Mutational analysis of a minibinder against a polyketide cyclase

The target was a polyketide cyclase from Micrococcaceae.

Target sequence: MRRLQLEMRTELQAPASKVFDFVADHTNAPRWQNGIDDIRRITPGPLRVGTEHELTRRFAGMKVVARNRFIAYEPGRFVAFEIPSGKMTGVASYLVEPTGSDTCRLTSKVDFQVGGLARFAVPLLTVIFKRDDEKALAALKVLMDQP

Starting minibinder sequence: NEFIEEADEILEIFDEEDLEEALSILLFFMFGKASSIEIEYEGEEINAESLKKRIREVFSFFVEGNQ

The predicted pose of the binder on its target:
């Protein structure tokens, strides 16, 4: 097993509650994350522990159905979602902290264990996923920093 | 692109099982760090060559950005 960890931060010119509500609602992902087009919430009611989102996409001759489930939810501040899939285990999270009345900091974190021969690709995977997260955070900043 | 070349070199040592695992990791990140993924392969027979082709396409998506 080899650990893959990403932690990215960005400062936003928007209230923490606005930023958090936007990123925690994964139906917003197409507006700021590359390659996500068709995503919906499949659990009824407000966002909470156990909330699930489902994405379906065709790409490269594959139909992919993906889901995630919230394992922690602190309104206005923190959401974590579990990543148990086959031989991978880990957690992803968003933490949003006020830095002023109309400003905040978002921390995006991923922490996985990777097994098999794929563990040898972890350094390469870390670089490309960091670049992808940087692009997503930059897009988020453009959306949130609007007056 | 140097990342694509590096990926191709790594993939040459993988068998089919390892190629399937690598593809799953890439798709996992592509789809918002999903907690579960189901894949339905369409078209070509599933073997090492068709898996490498799919991996290159997903990897290029990350490296080349939104095209």
């Amino acid at each position: 097993m080899r650990r893959l960890q990403l932690e990215m931060r960005t400062e936003l010119q928007a209230p923490a509650s606005k930023v958090f509500d936007f990123v925690a609602d994964h139906t917003n992902a197409p507006r700021w994350q590359n390659g996500i087009d068709d995503i919906r919430r499949i659990t009824p009611g407000p966002l909470r522990v156990g909330t699930e989102h489902e994405l379906t996409r065709r790409f490269a001759g594959m139909k992919v159905v993906a889901r995630n489930r919230f394992i922690a939810y602190e309104p206005g501040r923190f959401v974590a979602f579990e990543i148990p899939s086959g031989k991978m285990t880990g957690v992803a999270s968003y933490l949003v902290e006020p830095t002023g009345s109309d400003t905040c900091r978002l921390t995006s974190k991923v922490d996985f264990q990777v097994g098999g021969l794929a563990r040898f690709a972890v350094p390469l995977l870390t670089v490309i996923f960091k670049r992808d997260d940087e692009k997503a955070l930059a897009a988020l900043k453009v959306l949130m920093d609007q007056p | 692109n140097e990342f694509i070349e590096e990926a191709d070199e790594i993939l040459e040592i993988f068998d089919e099982e390892d190629l399937e695992e690598a593809l799953s990791i890439l798709l996992f990140f592509m789809f918002g760090k999903a907690s579960s993924i189901e894949i339905e392969y369409e078209g070509e027979e599933i073997n090492a060559e068709s898996l490498k082709k799919r991996i290159r396409e997903v990897f290029s998506f990350f490296v080349e950005g939104n095209q």

All structures, and all gains, losses and neutral effects, were computed rather than measured.

1. With phenylalanine 29 to tyrosine and glutamate 57 to lysine in place, predicted binding rose sharply. Tyr29 kept the ring's contacts with target Val110, Phe112 and Phe129 and added a hydrogen bond to target Asp133. Lys57 lay against target Ala60, as the glutamate had. A hydroxyl plausibly suited this nonpolar site with a carboxylate at its edge, although the two mutations were not tested separately. The mutant became the parent sequence.

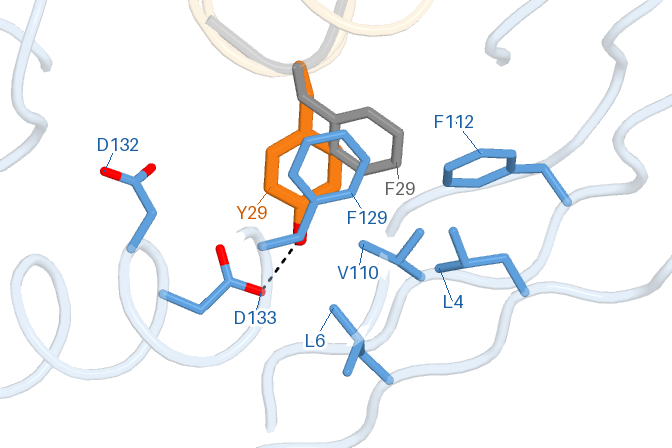
Phenylalanine 29 (gray) to tyrosine (orange), with target residues in blue, including Val110, Phe112, Phe129 and Asp133. These views use one predicted model apiece and draw its polar contacts as dashes; the text follows the consensus of the predictions, so the two can differ.

2. For the mutant combining serine 24 to glutamate, tyrosine 29 to phenylalanine and lysine 57 to aspartate, the modelled interface bound far worse. Phe29 still touched target Phe112 and Phe129 but could not hydrogen-bond to target Asp133. Position 24 made no lasting contact in either form, and Asp57 stayed beside target Ala60. The missing hydroxyl was a likely cause, though the added negative charge may have contributed.

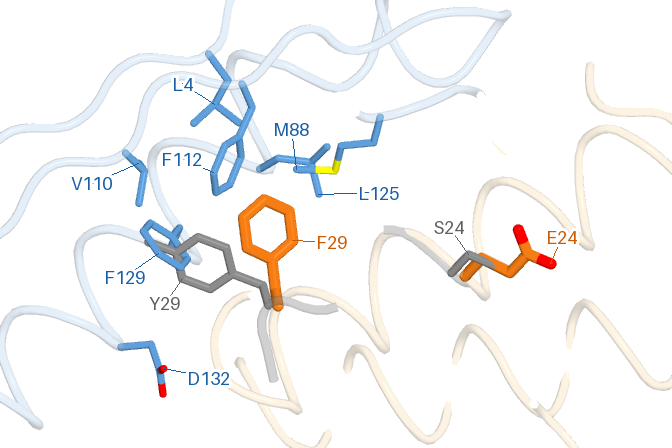
Tyrosine 29 to phenylalanine and serine 24 to glutamate, with target Met88, Val110, Phe112 and Phe129.

3. Between the parent sequence and the mutant carrying methionine 30 to tryptophan and glycine 65 to arginine, the better predicted binder was the parent, by a wide margin. Trp30 retained target Phe59 and reached target Arg57. Arg65, replacing a glycine that only grazed the target, bonded to the target's Asn34 backbone and formed a salt bridge with its Asp132. These added contacts did not explain the loss.

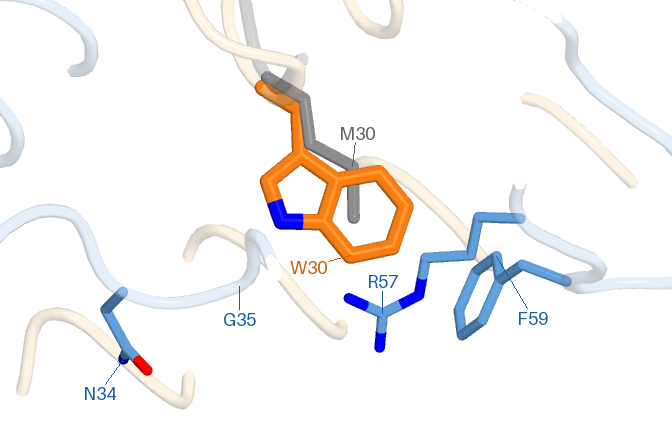
Methionine 30 to tryptophan, with target Asn34, Gly35, Arg57 and Phe59.

4. The computed grip of the mutant with phenylalanine 31 to tyrosine and serine 35 to arginine loosened greatly. Tyr31 kept the same target partners, Leu55, Arg57 and Val64. Arg35 gained a salt bridge to target Glu82, but gave up the serine's hydrogen bonds to the backbone of target Arg69 and Glu82 and brought a positive charge close to that arginine. A small polar residue probably fitted this strand position better.

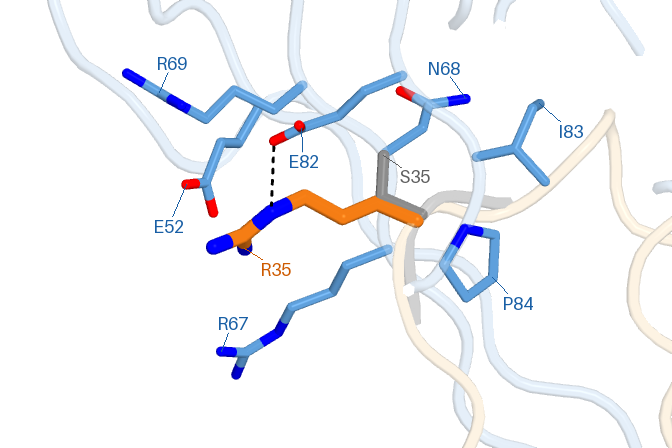
Serine 35 to arginine, with target Arg67, Asn68, Arg69 and Glu82.

5. Introducing phenylalanine 62 to tyrosine and glutamine 67 to histidine decreased the predicted affinity. Either ring at position 62 rested on target Ile128, Phe129 and Asp132, while His67 lost a marginal contact with target Asn34. The new hydroxyl found no hydrogen-bond partner on the target, so it may have been drawn out of water without compensation.

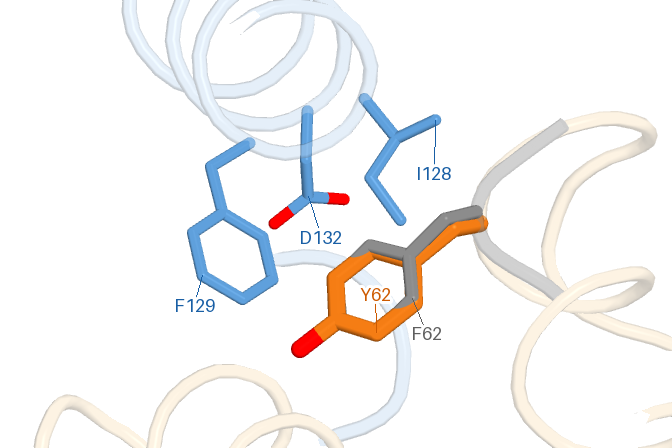
Phenylalanine 62 to tyrosine, with target Ile128, Phe129 and Asp132.

6. When phenylalanine 3 to leucine, alanine 7 to leucine and glutamate 21 to aspartate were present, the binder's modelled hold tightened. In the first helix, Leu3 kept target Leu124 but released target Val127, and Leu7 settled against Leu124, which alanine had scarcely reached. Asp21 exchanged a hydrogen bond to the backbone of target Lys87 for a salt bridge, while binder Glu17 lost its own bridge to that lysine. Either the packing or the new pairing could have helped. All three mutations entered the parent sequence.

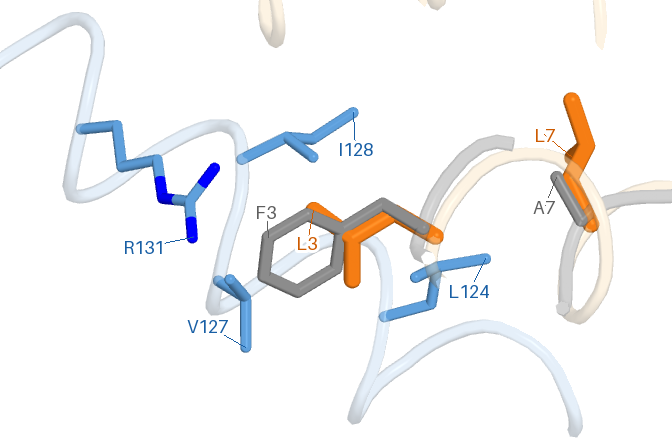
Phenylalanine 3 to leucine and alanine 7 to leucine, with target Leu124, Val127, Ile128 and Arg131.

7. With aspartate 18 to asparagine and serine 36 to arginine in place, predicted binding stayed about level. Asn18 remained against target Leu117 and added a hydrogen bond to its backbone. Arg36 preserved the main-chain pairing with target Arg67, which requires no particular side chain, but placed two positive charges close together. The effects may have been small or offsetting, and the parent sequence was retained.

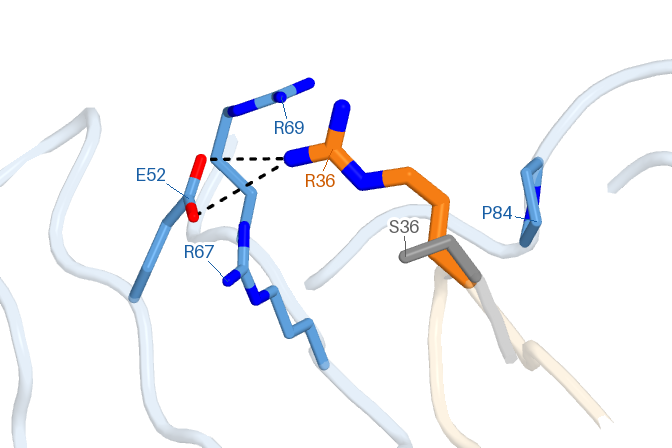
Serine 36 to arginine, with target Glu52, Arg67, Arg69 and Pro84.

8. For the mutant with isoleucine 25 to alanine and isoleucine 37 to valine, the interface was predicted to bind much more weakly. Ile25 had rested on target Met88, and Ile37 on target Val64 and Ala66. Both replacements only brushed those residues, suggesting that the shorter side chains left nonpolar surface poorly covered.

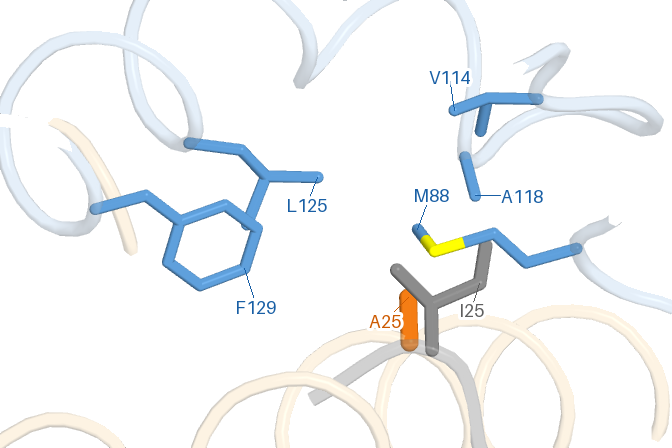
Isoleucine 25 to alanine, with target Met88, Val114, Leu125 and Phe129.

9. Of the parent sequence and the mutant bearing leucine 23 to arginine and tyrosine 29 to methionine, the parent was by far the better binder in the prediction. Arg23 lost the leucine's contact with target Met62. Met29 lay against target Leu125 and Ile128, having lost all the tyrosine's partners, including target Asp133, and the binder's pose shifted. Removing the ring and its hydrogen bond may have unseated the second helix, which carried both mutations.

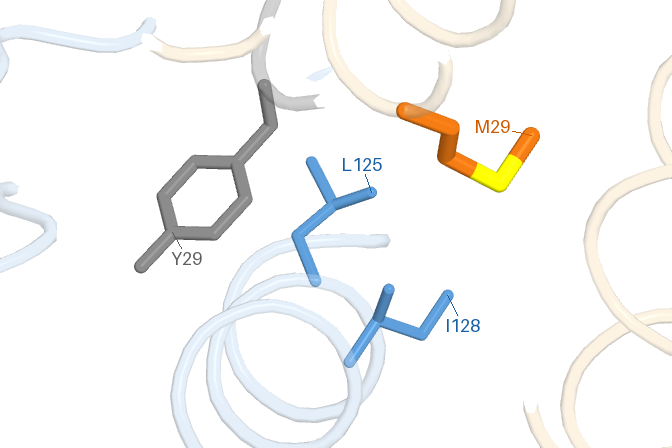
Tyrosine 29 to methionine, with the old binder superimposed on the new pose beside target Leu125 and Ile128.

10. The predicted grip of the mutant combining leucine 27 to histidine, isoleucine 39 to aspartate and glutamate 40 to arginine loosened severely. This binder could not be placed reliably on the target, so its contacts were unknown. In the parent, Leu27 and Ile39 both covered target Met62, and Glu40 paired with the backbone of target Lys63. Putting polar groups against the methionine was one plausible cause.

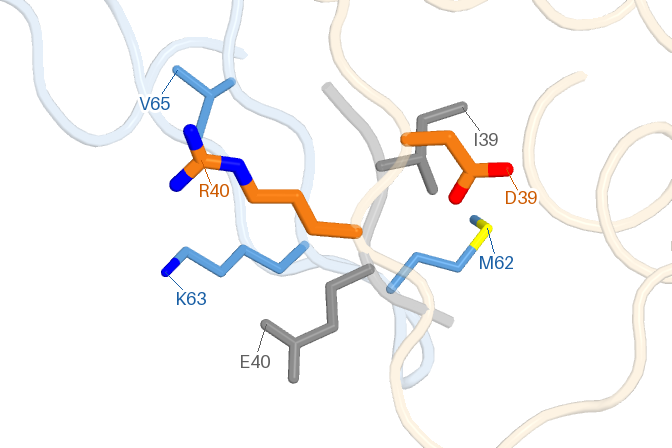
Glutamate 40 to arginine and isoleucine 39 to aspartate, with target Met62, Lys63 and Val65.

11. Introducing isoleucine 25 to alanine and glutamate 64 to aspartate lowered the computed affinity. Ala25 again fell short of full contact with target Met88, whereas either acid at position 64 merely skimmed target Lys135. Lost packing at position 25 was therefore the likelier cause. The drop was smaller than in mutant 8, hinting that Val37 had carried its own cost there.

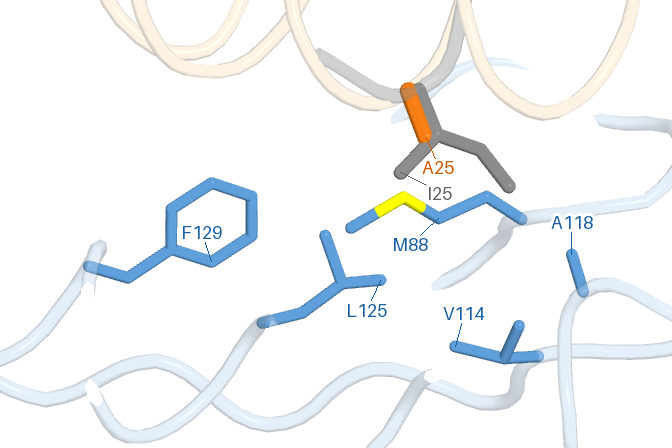
Isoleucine 25 to alanine, with target Met88, Ala118, Leu125 and Phe129.

12. When glutamate 42 to alanine and lysine 57 to glutamine were present, the predicted hold was essentially unchanged. Ala42 lost a salt bridge to target Arg58 but kept the main-chain hydrogen bond to target Gly61, and Gln57 still touched target Ala60. Neither the loop's salt bridge nor a positive charge at position 57 appeared essential. The mutations were not carried forward.

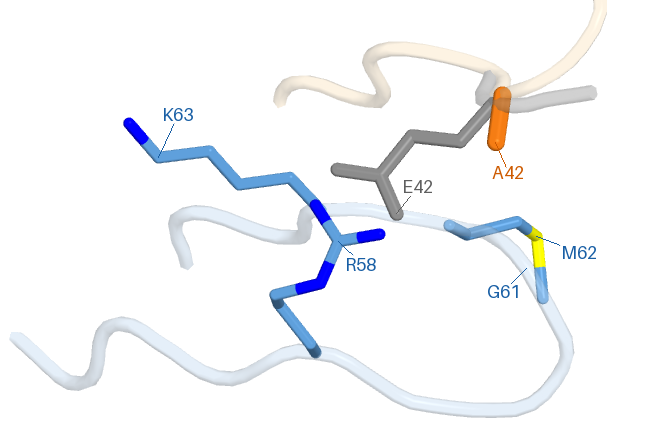
Glutamate 42 to alanine, with target Arg58, Gly61, Met62 and Lys63.

13. With isoleucine 10 to threonine and glutamate 40 to valine in place, modelled binding remained much the same. Thr10 kept target Ala121 while losing target Leu124. Val40 paired with target Lys63 just as glutamate had, presumably because that bond involved only backbone atoms. The parent sequence was kept.

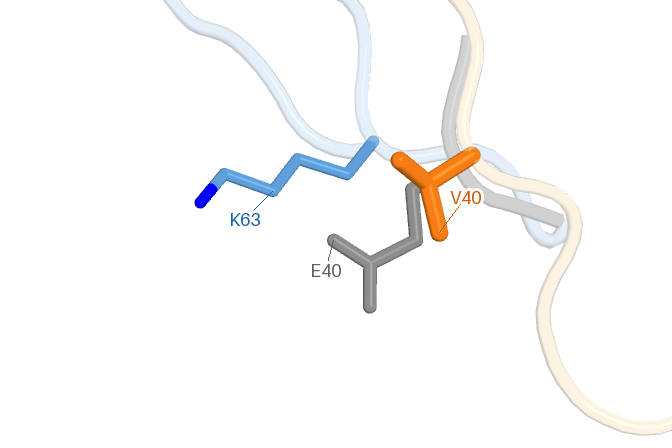
Glutamate 40 to valine, with target Lys63.

14. For the mutant with phenylalanine 14 to isoleucine and phenylalanine 59 to leucine, computed binding at the interface was far weaker. Binder Phe14 had covered target Leu117 and Ala118, and binder Phe59 had covered target Leu124 and Ile128. Their replacements made only glancing contacts, and binder Leu3 also lost target Leu124. The smaller side chains apparently lacked the reach of the rings.

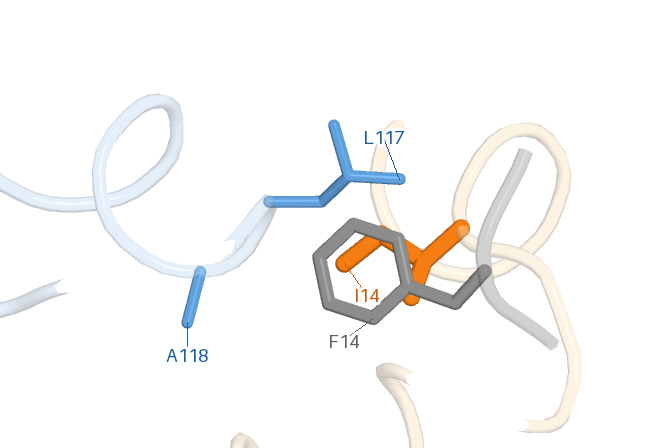
Phenylalanine 14 to isoleucine, with target Leu117 and Ala118.

15. Between the parent sequence and the mutant with phenylalanine 14 to isoleucine and isoleucine 25 to tyrosine, the better predicted binder was the parent. Ile14 touched target Leu117 but lost target Ala118. Tyr25 kept target Met88, added target Val114, Ala118 and Leu125, and bonded to the backbone of target Lys87. Either these gains failed to offset the removal of binder Phe14, or the bulky tyrosine imposed its own penalty.

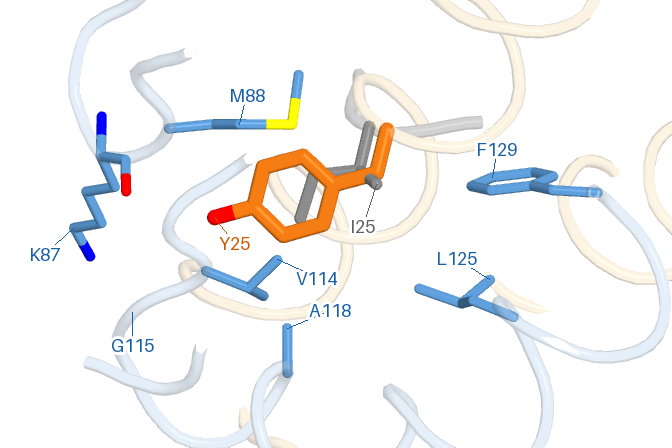
Isoleucine 25 to tyrosine, with target Lys87, Met88, Val114, Ala118 and Leu125.

16. The modelled grip of the mutant carrying leucine 7 to valine, leucine 27 to tyrosine and phenylalanine 28 to alanine loosened greatly. Val7 hardly reached target Leu124, and Ala28 lost target Ser85 and most of the contact with target Met88. Tyr27 kept the leucine's partners and added packing and a hydrogen bond to target Phe59. The two truncations together may have removed too much nonpolar bulk, but no single mutation could be blamed.

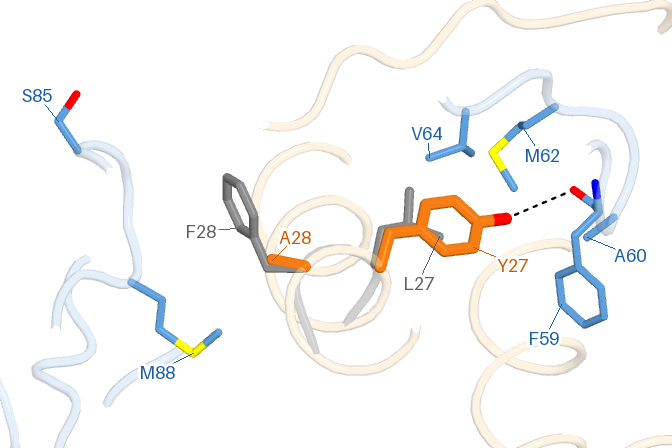
Leucine 27 to tyrosine and phenylalanine 28 to alanine, with target Phe59, Met62, Val64, Ser85 and Met88.

17. Introducing asparagine 1 to serine and phenylalanine 28 to leucine increased the predicted affinity. Neither residue at position 1 engaged the target consistently. Phe28 had pressed on target Ser85 and Met88, whereas Leu28 only grazed target Ile83 and Met88. Elsewhere, binder Lys33 gained a backbone hydrogen bond to target Asn68, and binder Asp21 lost its salt bridge. Leucine may have been easier to accommodate, but the contacts offered no clear explanation. This mutant became the parent sequence.

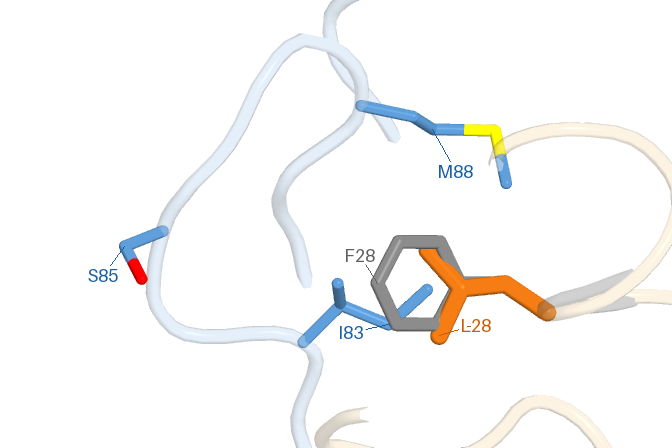
Phenylalanine 28 to leucine, with target Ile83, Ser85 and Met88.

18. When glutamate 6 to lysine and isoleucine 37 to valine were present, the binder's predicted hold loosened. Lys6 retained little of the glutamate's contact with target Leu124, and Val37 again drew back from target Val64 and Ala66. Together with mutant 8, this suggested that isoleucine's extra carbon mattered, although Val37 was never tested alone. Neither mutation was adopted.

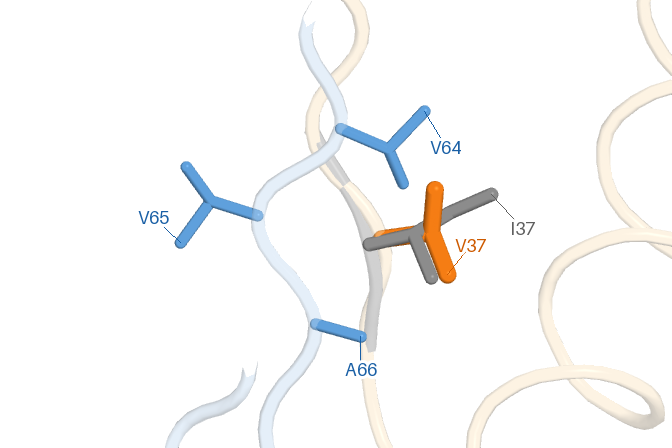
Isoleucine 37 to valine, with target Val64, Val65 and Ala66.

The best design overall was mutant 17, which had a confidently modelled interface and was predicted to bind far better than the starting sequence. It carried Tyr29 and Lys57 from mutant 1, Leu3, Leu7 and Asp21 from mutant 6, and its own Ser1 and Leu28.

Final sequence: SELIEELDEILEIFDEEDLEDALSILLLYMFGKASSIEIEYEGEEINAESLKKRIRKVFSFFVEGNQ

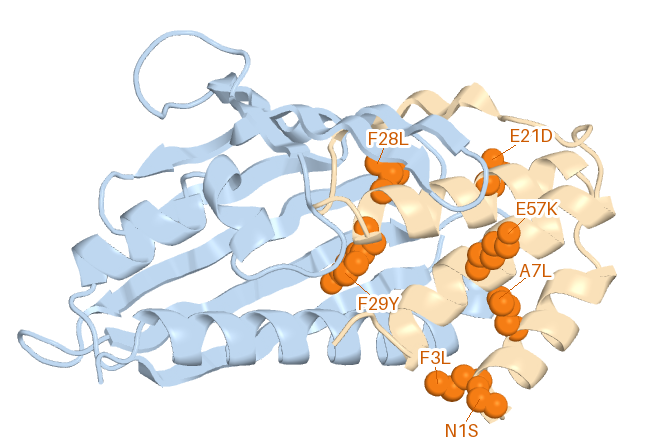
The final complex, with the target in pale blue, the binder in pale orange and side chains that differ from the start as orange spheres.

The predictions favored a binder whose second helix presented tyrosine at position 29, with its ring against target Val110, Phe112 and Phe129 and its hydroxyl bonded to target Asp133. Around it they favored medium-sized aliphatic residues: Ile25 and Leu28 near target Met88, and Leu23 and Leu27 on target Met62. The target's helical surface from Leu117 to Phe129 was best matched by leucines at binder positions 3 and 7 and phenylalanines at 14, 59 and 62. Along the binder's strand, the preferred arrangement was backbone pairing with target Lys63, Val65 and Arg67, supported by a small polar Ser35 and nonpolar Ile37 and Ile39. Binder positions 10, 18, 36, 40, 42 and 57 each tolerated at least one substitution.

Because mutations were always made in groups, these preferences remained inferences. The predictions disfavored mutants that replaced Tyr29, shortened the nonpolar side chains at binder positions 7, 14, 25, 37 or 59, or cut position 28 down to alanine. They also disfavored those that set charged residues against target Met62, put bulky residues at binder positions 30 or 35, or added hydroxyls without a target partner at positions 31 or 62.